The target is peptide deformylase from a candidate-phylum bacterium.

Target sequence: MIYLHMTKGMKILTIEDPKEEKILREKSTSVQEKELKNKEFQQFLDDLLQTAIESEEPAGGLASPQVGILKRVFYILNYDTDKWELFINPIVEPVGFKKKAIAEACLSIPNREGKVERNYRVKVKYIDRYGNRKTKKYEDLNAISIQHENDHLEGILFTDKILEE

Starting minibinder: EETLEQKKKKLLKRAKWLERSLLRSIEAAGGPGADPTVIIYYPIIKKVIELLEKTDSEEEVAAYRDIVIAIMKEFGVQP

A model of the two together, with the target as the first chain:
């Protein structure tokens, strides 16, 4: 018996549907310690990752609310390591004063991009899927991805922060 | 854990997205009037996609990945 389960892609919610937009605008709730031991939650973490990997458009990250699960969870693709990283209950703090503005896009906002200014460097306190506490610093594109995904946990979309129309 | 083919597929999807983003920037500016940086990077990314589709070398895929990321950072865009 080689395979015991398979991951499954989930639907990505978009603002094109008002009911889905309402969900995307909700604040997400923290993951409880008990949930980390739940097999269905661990399967959800795998399914969320698979959803990001399988999306037709490339994803730099994906937050749990984008698949309709209002938990404080997201993944980013780390452009320096080429690995997906999982963040549970993240706390994101700016480091220094340097900013960078880039054109952002979002799987939940099809056919739209816009320039958004973000902190160039952040420190993130979070837990991994096994409950271990982590603190790491990120910069440039990775820091921008983290701030973008973290905004989803607050119901904030990048279009709220576009510098110009 | 990732196979070479998985790495190539992931990078190709990102590179093709970058190509489309650069092309949209050129078209929005009216072609030759586009930002010189965009004009330079567009043919480079097209060539990288071509070479990436053909290669079986991990070293080449890693080099192409570095080029794609460098262009994303300089152009100031990510999906």
């Amino acid at each position: 018996m080689i395979y015991l389960h398979m991951t499954k892609g989930m639907k990505i919610l978009t603002i094109e549907d008002p009911k889905e937009e309402k969900i995307l605008r909700e604040k997400s709730t923290s993951v409880q310690e008990k949930e980390l031991k739940n097999k269905e939650f661990q399967q959800f973490l795998d399914d969320l990752l698979q959803t990001a990997i399988e999306s037709e458009e490339p994803a730099g990250g994906l937050a749990s609310p984008q698949v309709g699960i209002l938990k404080r969870v997201f993944y980013i693709l780390n452009y320096d390591t080429d690995k997906w990283e999982l963040f549970i209950n993240p706390i994101v703090e700016p480091v220094g004063f340097k900013k960078k503005a880039i054109a952002e896009a979002c799987l939940s906002i099809p056919n739209r991009e816009g320039k958004v200014e973000r902190n160039y460097r952040v420190k993130v306190k979070y837990i991994d899927r096994y409950g271990n506490r982590k603190t790491k610093k990120y910069e440039d594109l990775n820091a921008i991805s983290i701030q973008h995904e973290n905004d989803h946990l607050e119901g904030i979309l990048f279009t709220d922060k576009i510098l110009e129309e | 854990e990732e196979t070479l083919e998985q790495k190539k597929k992931k990078l190709l999807k990102r590179a093709k997205w970058l190509e489309r983003s650069l092309l949209r920037s050129i078209e929005a500016a009216g072609g030759p009037g586009a930002d010189p940086t965009v004009i330079i990077y567009y043919p480079i990314i097209k060539k990288v996609i071509e070479l990436l589709e053909k290669t079986d070398s991990e070293e080449e895929v890693a080099a192409y990945r570095d080029i794609v990321i460098a262009i994303m950072k300089e152009f100031g865009v990510q999906p």

Every structure and binding effect here is computed rather than measured.

Q: Binder G76 and Q78 make backbone hydrogen bonds with target A103, and Q78 also contacts target I102, L141 and S145. Do the swaps G76W and Q78L improve on the parent sequence, meaning the best design so far?

A: Yes, predicted binding improves, and both swaps carry forward. W76 lies against target A103 and hydrogen-bonds to target E113, while L78 moves to target P58, A59, G60 and Y79. Burying more nonpolar surface may help, though neither swap can be credited alone.

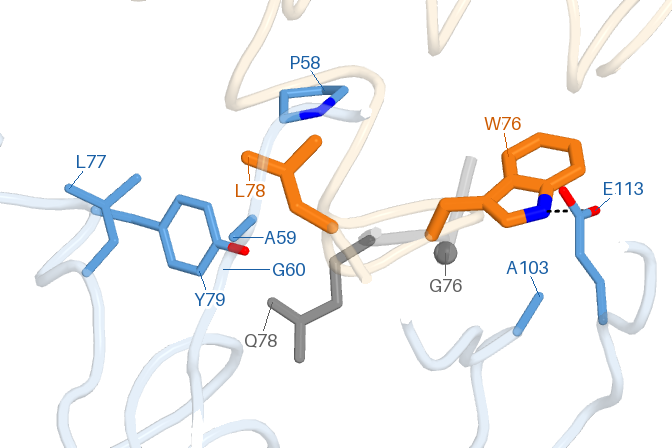
Q78L and G76W near target P58, Y79, A103 and E113, with old side chains gray, new ones orange and target residues blue. The close-ups each come from a single predicted structure, whose polar contacts are dashed; a bond that most other predictions lack is treated as absent in the text.

Q: Binder K13 hydrogen-bonds to the backbone of target S55 and touches target E57 and P58, while L78 rests against target P58–G60 and Y79. Is a K13T, L78F variant at least as good as the parent sequence?

A: No, it is predicted to fall far short. T13 keeps only target P58, and F78 relocates to target A105, C106, S145 and H148. The lost hydrogen bond, the rearranged binder tail or both could be responsible.

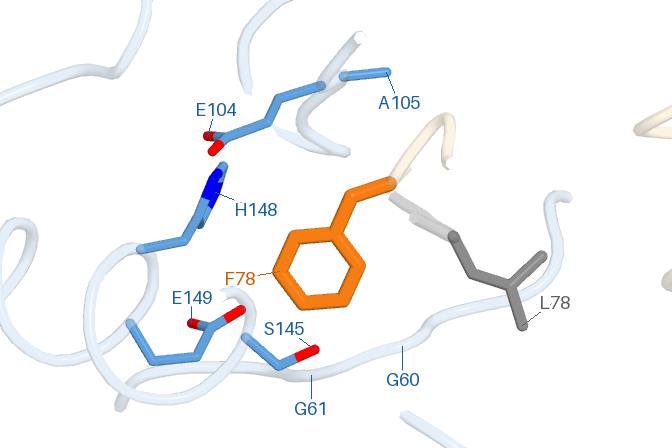
L78F beside target A105, S145 and H148.

Q: Binder K10 forms a salt bridge with target D82, and K73 contacts target K100, D140 and L141. Would K10I with K73A make the design bind any differently?

A: Yes, far more weakly in the prediction. I10 finds no steady partner, and A73 no longer reaches target D140. Removing positive charge beside two target aspartates is a plausible cause.

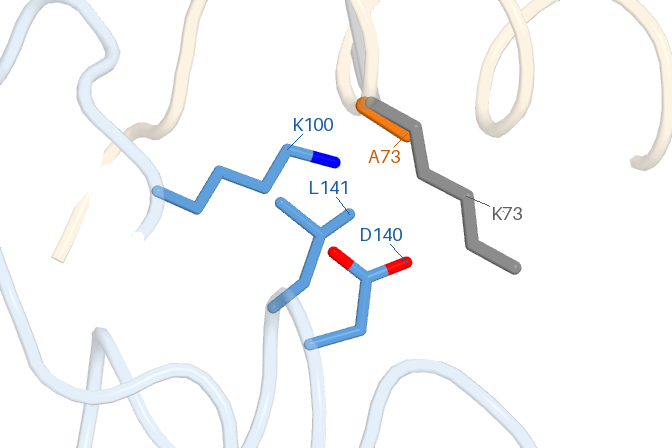
K73A with target K100, D140 and L141.

Q: Would K10R alone, replacing the binder lysine paired with target D82, hurt binding?

A: Yes, it is predicted to hurt greatly, although R10 keeps the salt bridge. Farther away, binder F75 and W76 lose contacts with target A103, while new salt bridges appear elsewhere. The local contacts do not explain the drop, but charge alone seems insufficient at position 10.

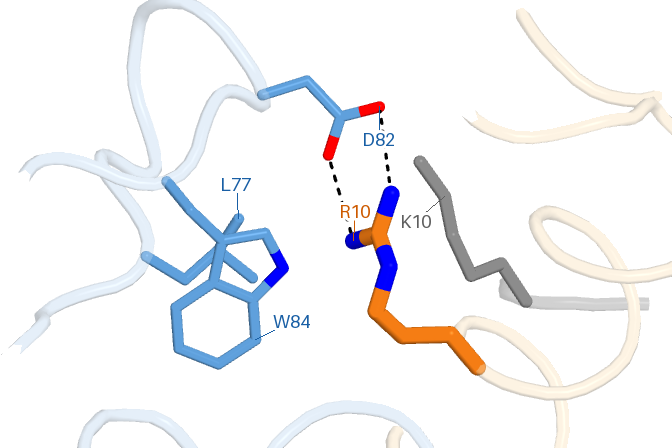
K10R near target L77, D82 and W84.

Q: With binder K13 bonded to target S55 and L78 against target P58–G60 and Y79, do K13N and L78T improve binding?

A: No, predicted binding declines sharply. N13 only grazes target E56 and P58, while T78 hydrogen-bonds to target P58 and Y79 but leaves A59 and G60. These shorter polar side chains may cover the target loop too sparsely.

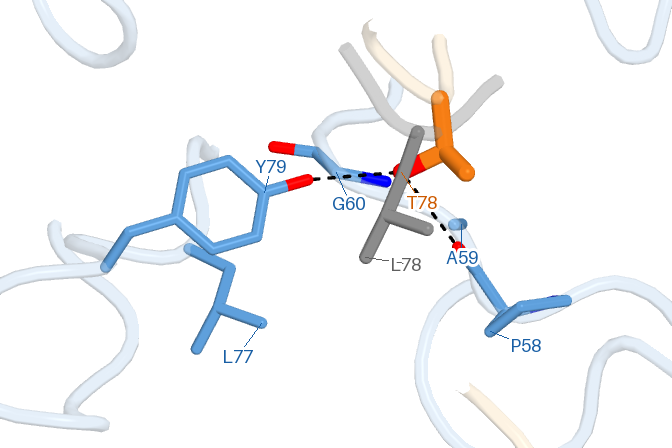
L78T beside target P58, A59, G60 and Y79.

Q: Binder W76 touches target A103 and E113, and the terminal P79 meets target G60 and A105–L107. Does a W76G, P79F variant at least equal the parent sequence?

A: Yes, it is predicted to surpass it, and both swaps are kept. G76 makes little contact, but F79 settles among target E104, I144, S145 and H148 and pairs its backbone with target A105. An aromatic ring against this target helix probably helps, although the trial does not separate that from removing the tryptophan.

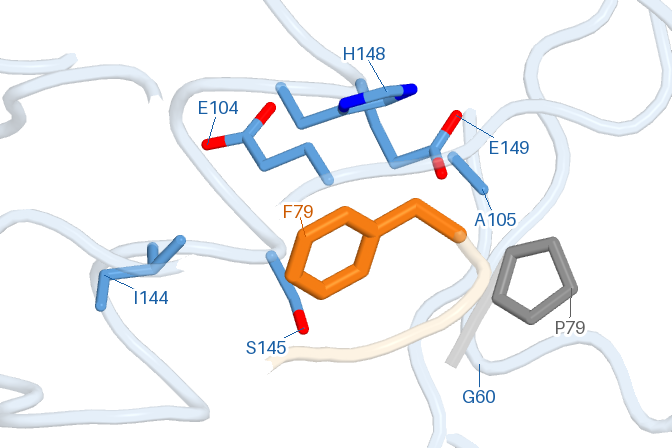
P79F among target E104, I144, S145 and H148.

Q: Binder V77 pairs its backbone with target A103 and A105 and leans on target L141. Would V77G change binding?

A: Yes, modelled binding is stronger, and the swap joins the parent sequence. G77 keeps both backbone pairings, binder F79 now reaches target L141, and binder W17 hydrogen-bonds to target E57. Glycine may give the neighbouring ring room to sit more snugly.

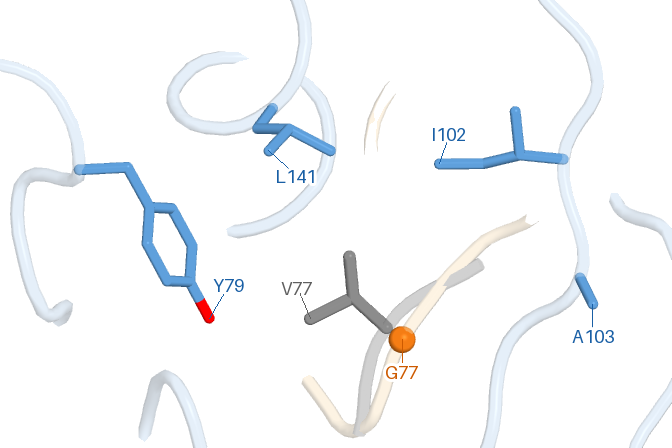
V77G near target I102, A103 and L141.

Q: Binder R14 hydrogen-bonds to the backbone of target P58 and touches target Y79, while R24 forms a salt bridge with target E113. Would R14E with R24T hurt?

A: No, the prediction shows no real effect, and the parent sequence stays. E14 still touches target P58, while T24 has no lasting contact. Both arginines appear dispensable here.

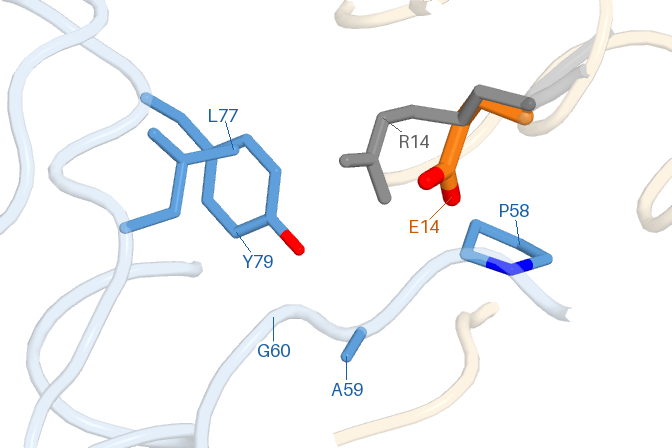
R14E beside target P58 and Y79.

Q: Binder R14 contacts target P58 and Y79, and L78 now lies between target E57–A59 and A105–C106, its backbone bonded to target G60. Do R14L and L78Q improve binding?

A: No, predicted binding is on a par, so neither is kept. L14 touches target P58. Q78 retains the backbone bond and adds hydrogen bonds to target E57 and P58, suggesting that this site accepts a polar side chain if the backbone stays put.

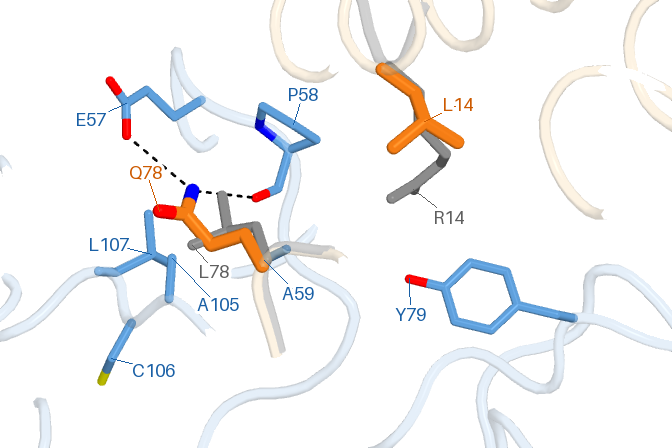
L78Q and R14L with target E57, P58, A105 and C106.

Q: Starting again from binder R14 on target P58 and Y79, and L78 bonded to target G60, does an R14F, L78E variant measure up to the parent sequence?

A: Yes, it is predicted to match it, without replacing it. F14 spreads over target P58–G60, L77 and Y79. E78 keeps the G60 bond and adds one to the backbone of target L107, but sits near the like charge of target E57. Gains and repulsion may cancel, or both positions may simply be tolerant.

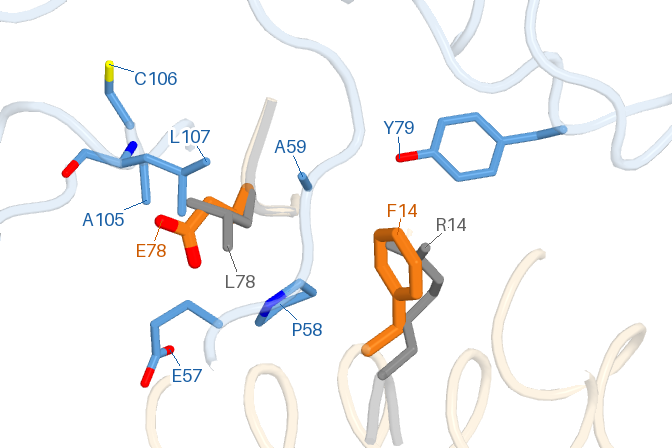
L78E and R14F near target E57, P58, Y79 and L107.

Q: Binder R14 touches target P58 and Y79, while F79 nestles among target I102, E104, L141, I144, S145 and H148. Would R14W with F79H alter binding?

A: Yes, it is expected to be weaker. W14 covers target P58–G60 and Y79, and H79 hydrogen-bonds to target S145 but loses I102 and L141. Since position 14 tolerates other swaps, the more polar ring at 79 is the likelier cause, though the bulky tryptophan could contribute.

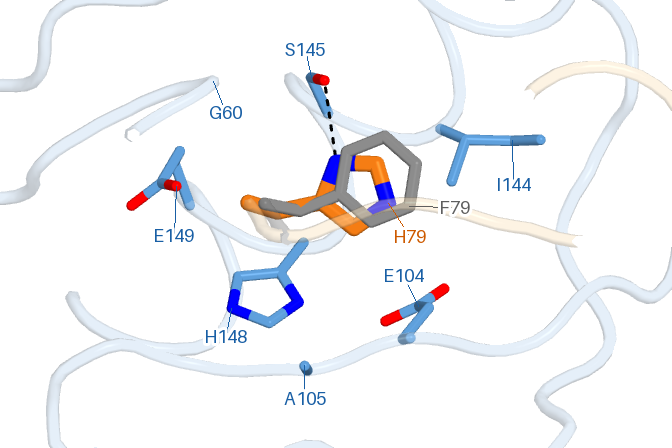
F79H among target E104, I144, S145 and H148.

Q: Binder R65 bonds to target D82 and the backbone of target Y79, and binder F79 fills the pocket by target I144 and H148. Would R65K with F79A hurt?

A: Yes, it is predicted to. K65 keeps only the salt bridge to target D82, and A79 leaves the helix, merely brushing target residues such as P58 and L107. The emptied pocket and the lost hydrogen bond to target Y79 may both matter.

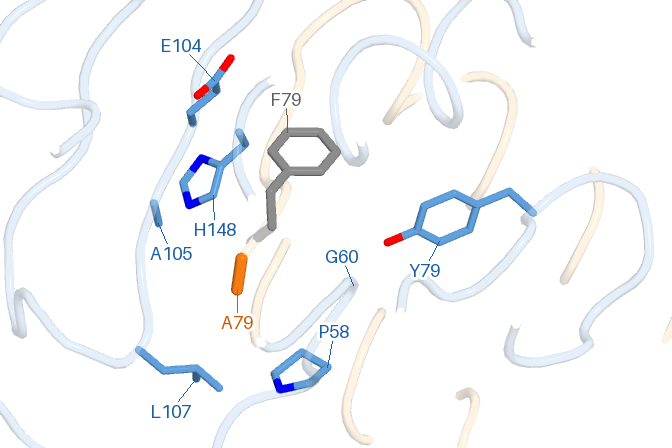
F79A with target P58, A105, L107 and H148.

Q: Binder K13 contacts target S55 and P58, and M72 lies against target Y79 and L141. Does combining K13L and M72R improve binding?

A: No, computed binding declines. L13 keeps target P58 but cannot make the side-chain hydrogen bond to S55. R72 hydrogen-bonds to target Y79 and still touches L141. The cost may come from the missing bond or from placing a charge on a largely nonpolar patch.

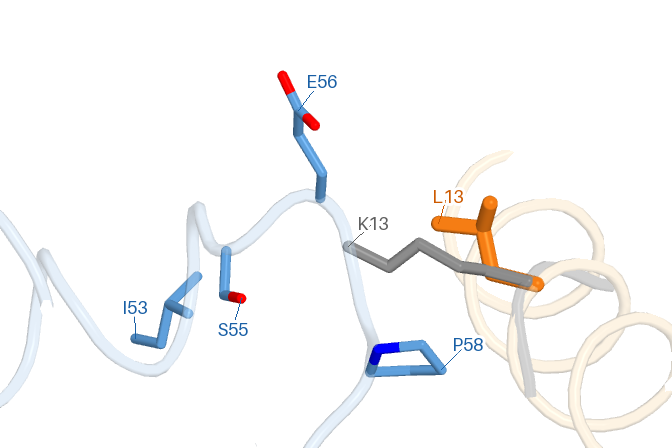
K13L near target S55, E56 and P58.

Q: Binder K73 rests on target D140 and L141, its backbone bonded to target K100. Is K73R at least as good as the parent sequence?

A: Yes, the two are level in the prediction, and the lysine stays. R73 adds salt bridges with target D80 and D140. Such pairs may bring little net gain because the charges must give up contact with water.

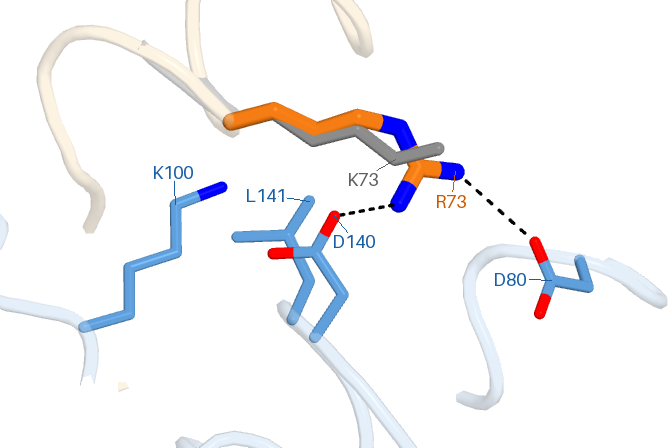
K73R beside target D80, K100 and D140.

Q: Binder M72 spans target Y79 and L141, while G76 only skims target I102 and A103. Would M72V with G76F bind any differently?

A: Yes, far more weakly, as modelled. V72 loses target Y79, while F76 gains target A103–A105 and E113. Valine may be too short to span its patch, or the added ring may strain the binder's strand.

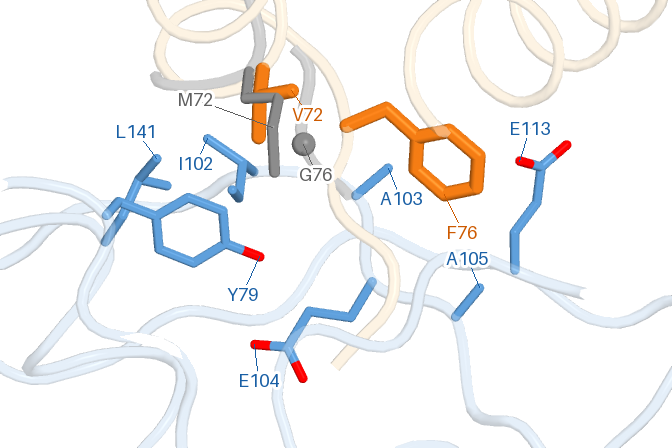
G76F and M72V with target Y79, A103, E113 and L141.

Q: With binder R14 on target P58 and Y79, and binder F79 in the pocket by target I144, would R14L with F79L hurt?

A: No, little effect is predicted, and the parent sequence is unchanged. L14 keeps target P58. L79 contacts target E104, I144, S145 and H148 and pairs its backbone with target G61 and A105. Hydrophobic bulk thus seems to matter more than an aromatic ring.

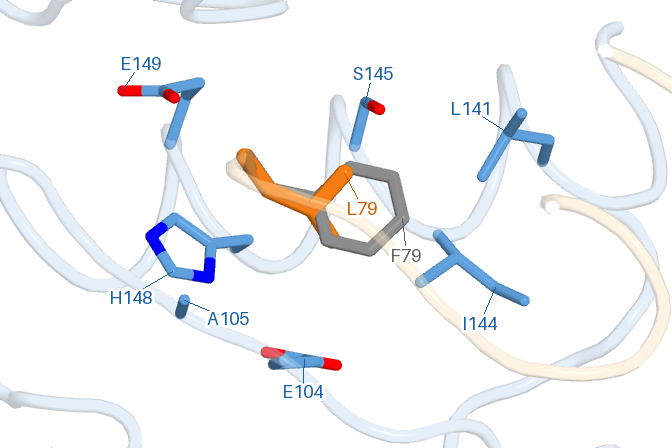
F79L among target E104, I144, S145 and H148.

The best design overall carries V77G, Q78L and P79F. It is predicted to bind far better than the start, with a confidently modelled interface.

Final sequence: EETLEQKKKKLLKRAKWLERSLLRSIEAAGGPGADPTVIIYYPIIKKVIELLEKTDSEEEVAAYRDIVIAIMKEFGGLF

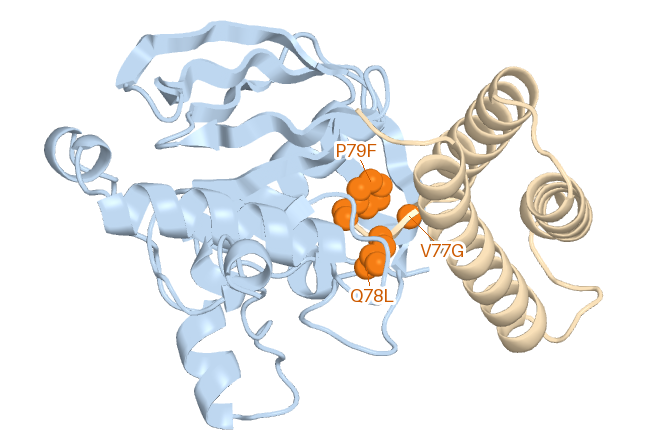
The whole final complex, with the target pale blue, the binder pale orange and side chains that differ from the start as orange spheres.

The predictions favor a binder whose tail pairs its backbone with target G60, A103 and A105 and ends in a large hydrophobic residue, phenylalanine or leucine, against target I144 and H148. Glycine is preferred to valine at binder position 77 and suffices at 76. With that tail in place, position 78 accepts leucine, glutamine or glutamate, and position 14 is fairly tolerant.

Along the binder's helices, they favor keeping K10 at target D82, K13 at target S55, R65 and M72 at target Y79, and lysine or arginine at 73 near target D140, although the evidence for 13, 65, 72 and the charge at 73 comes from paired swaps. They argue against arginine at 10 and, less directly, against a small or polar residue at 79. Extra salt bridges alone bring no predicted gain.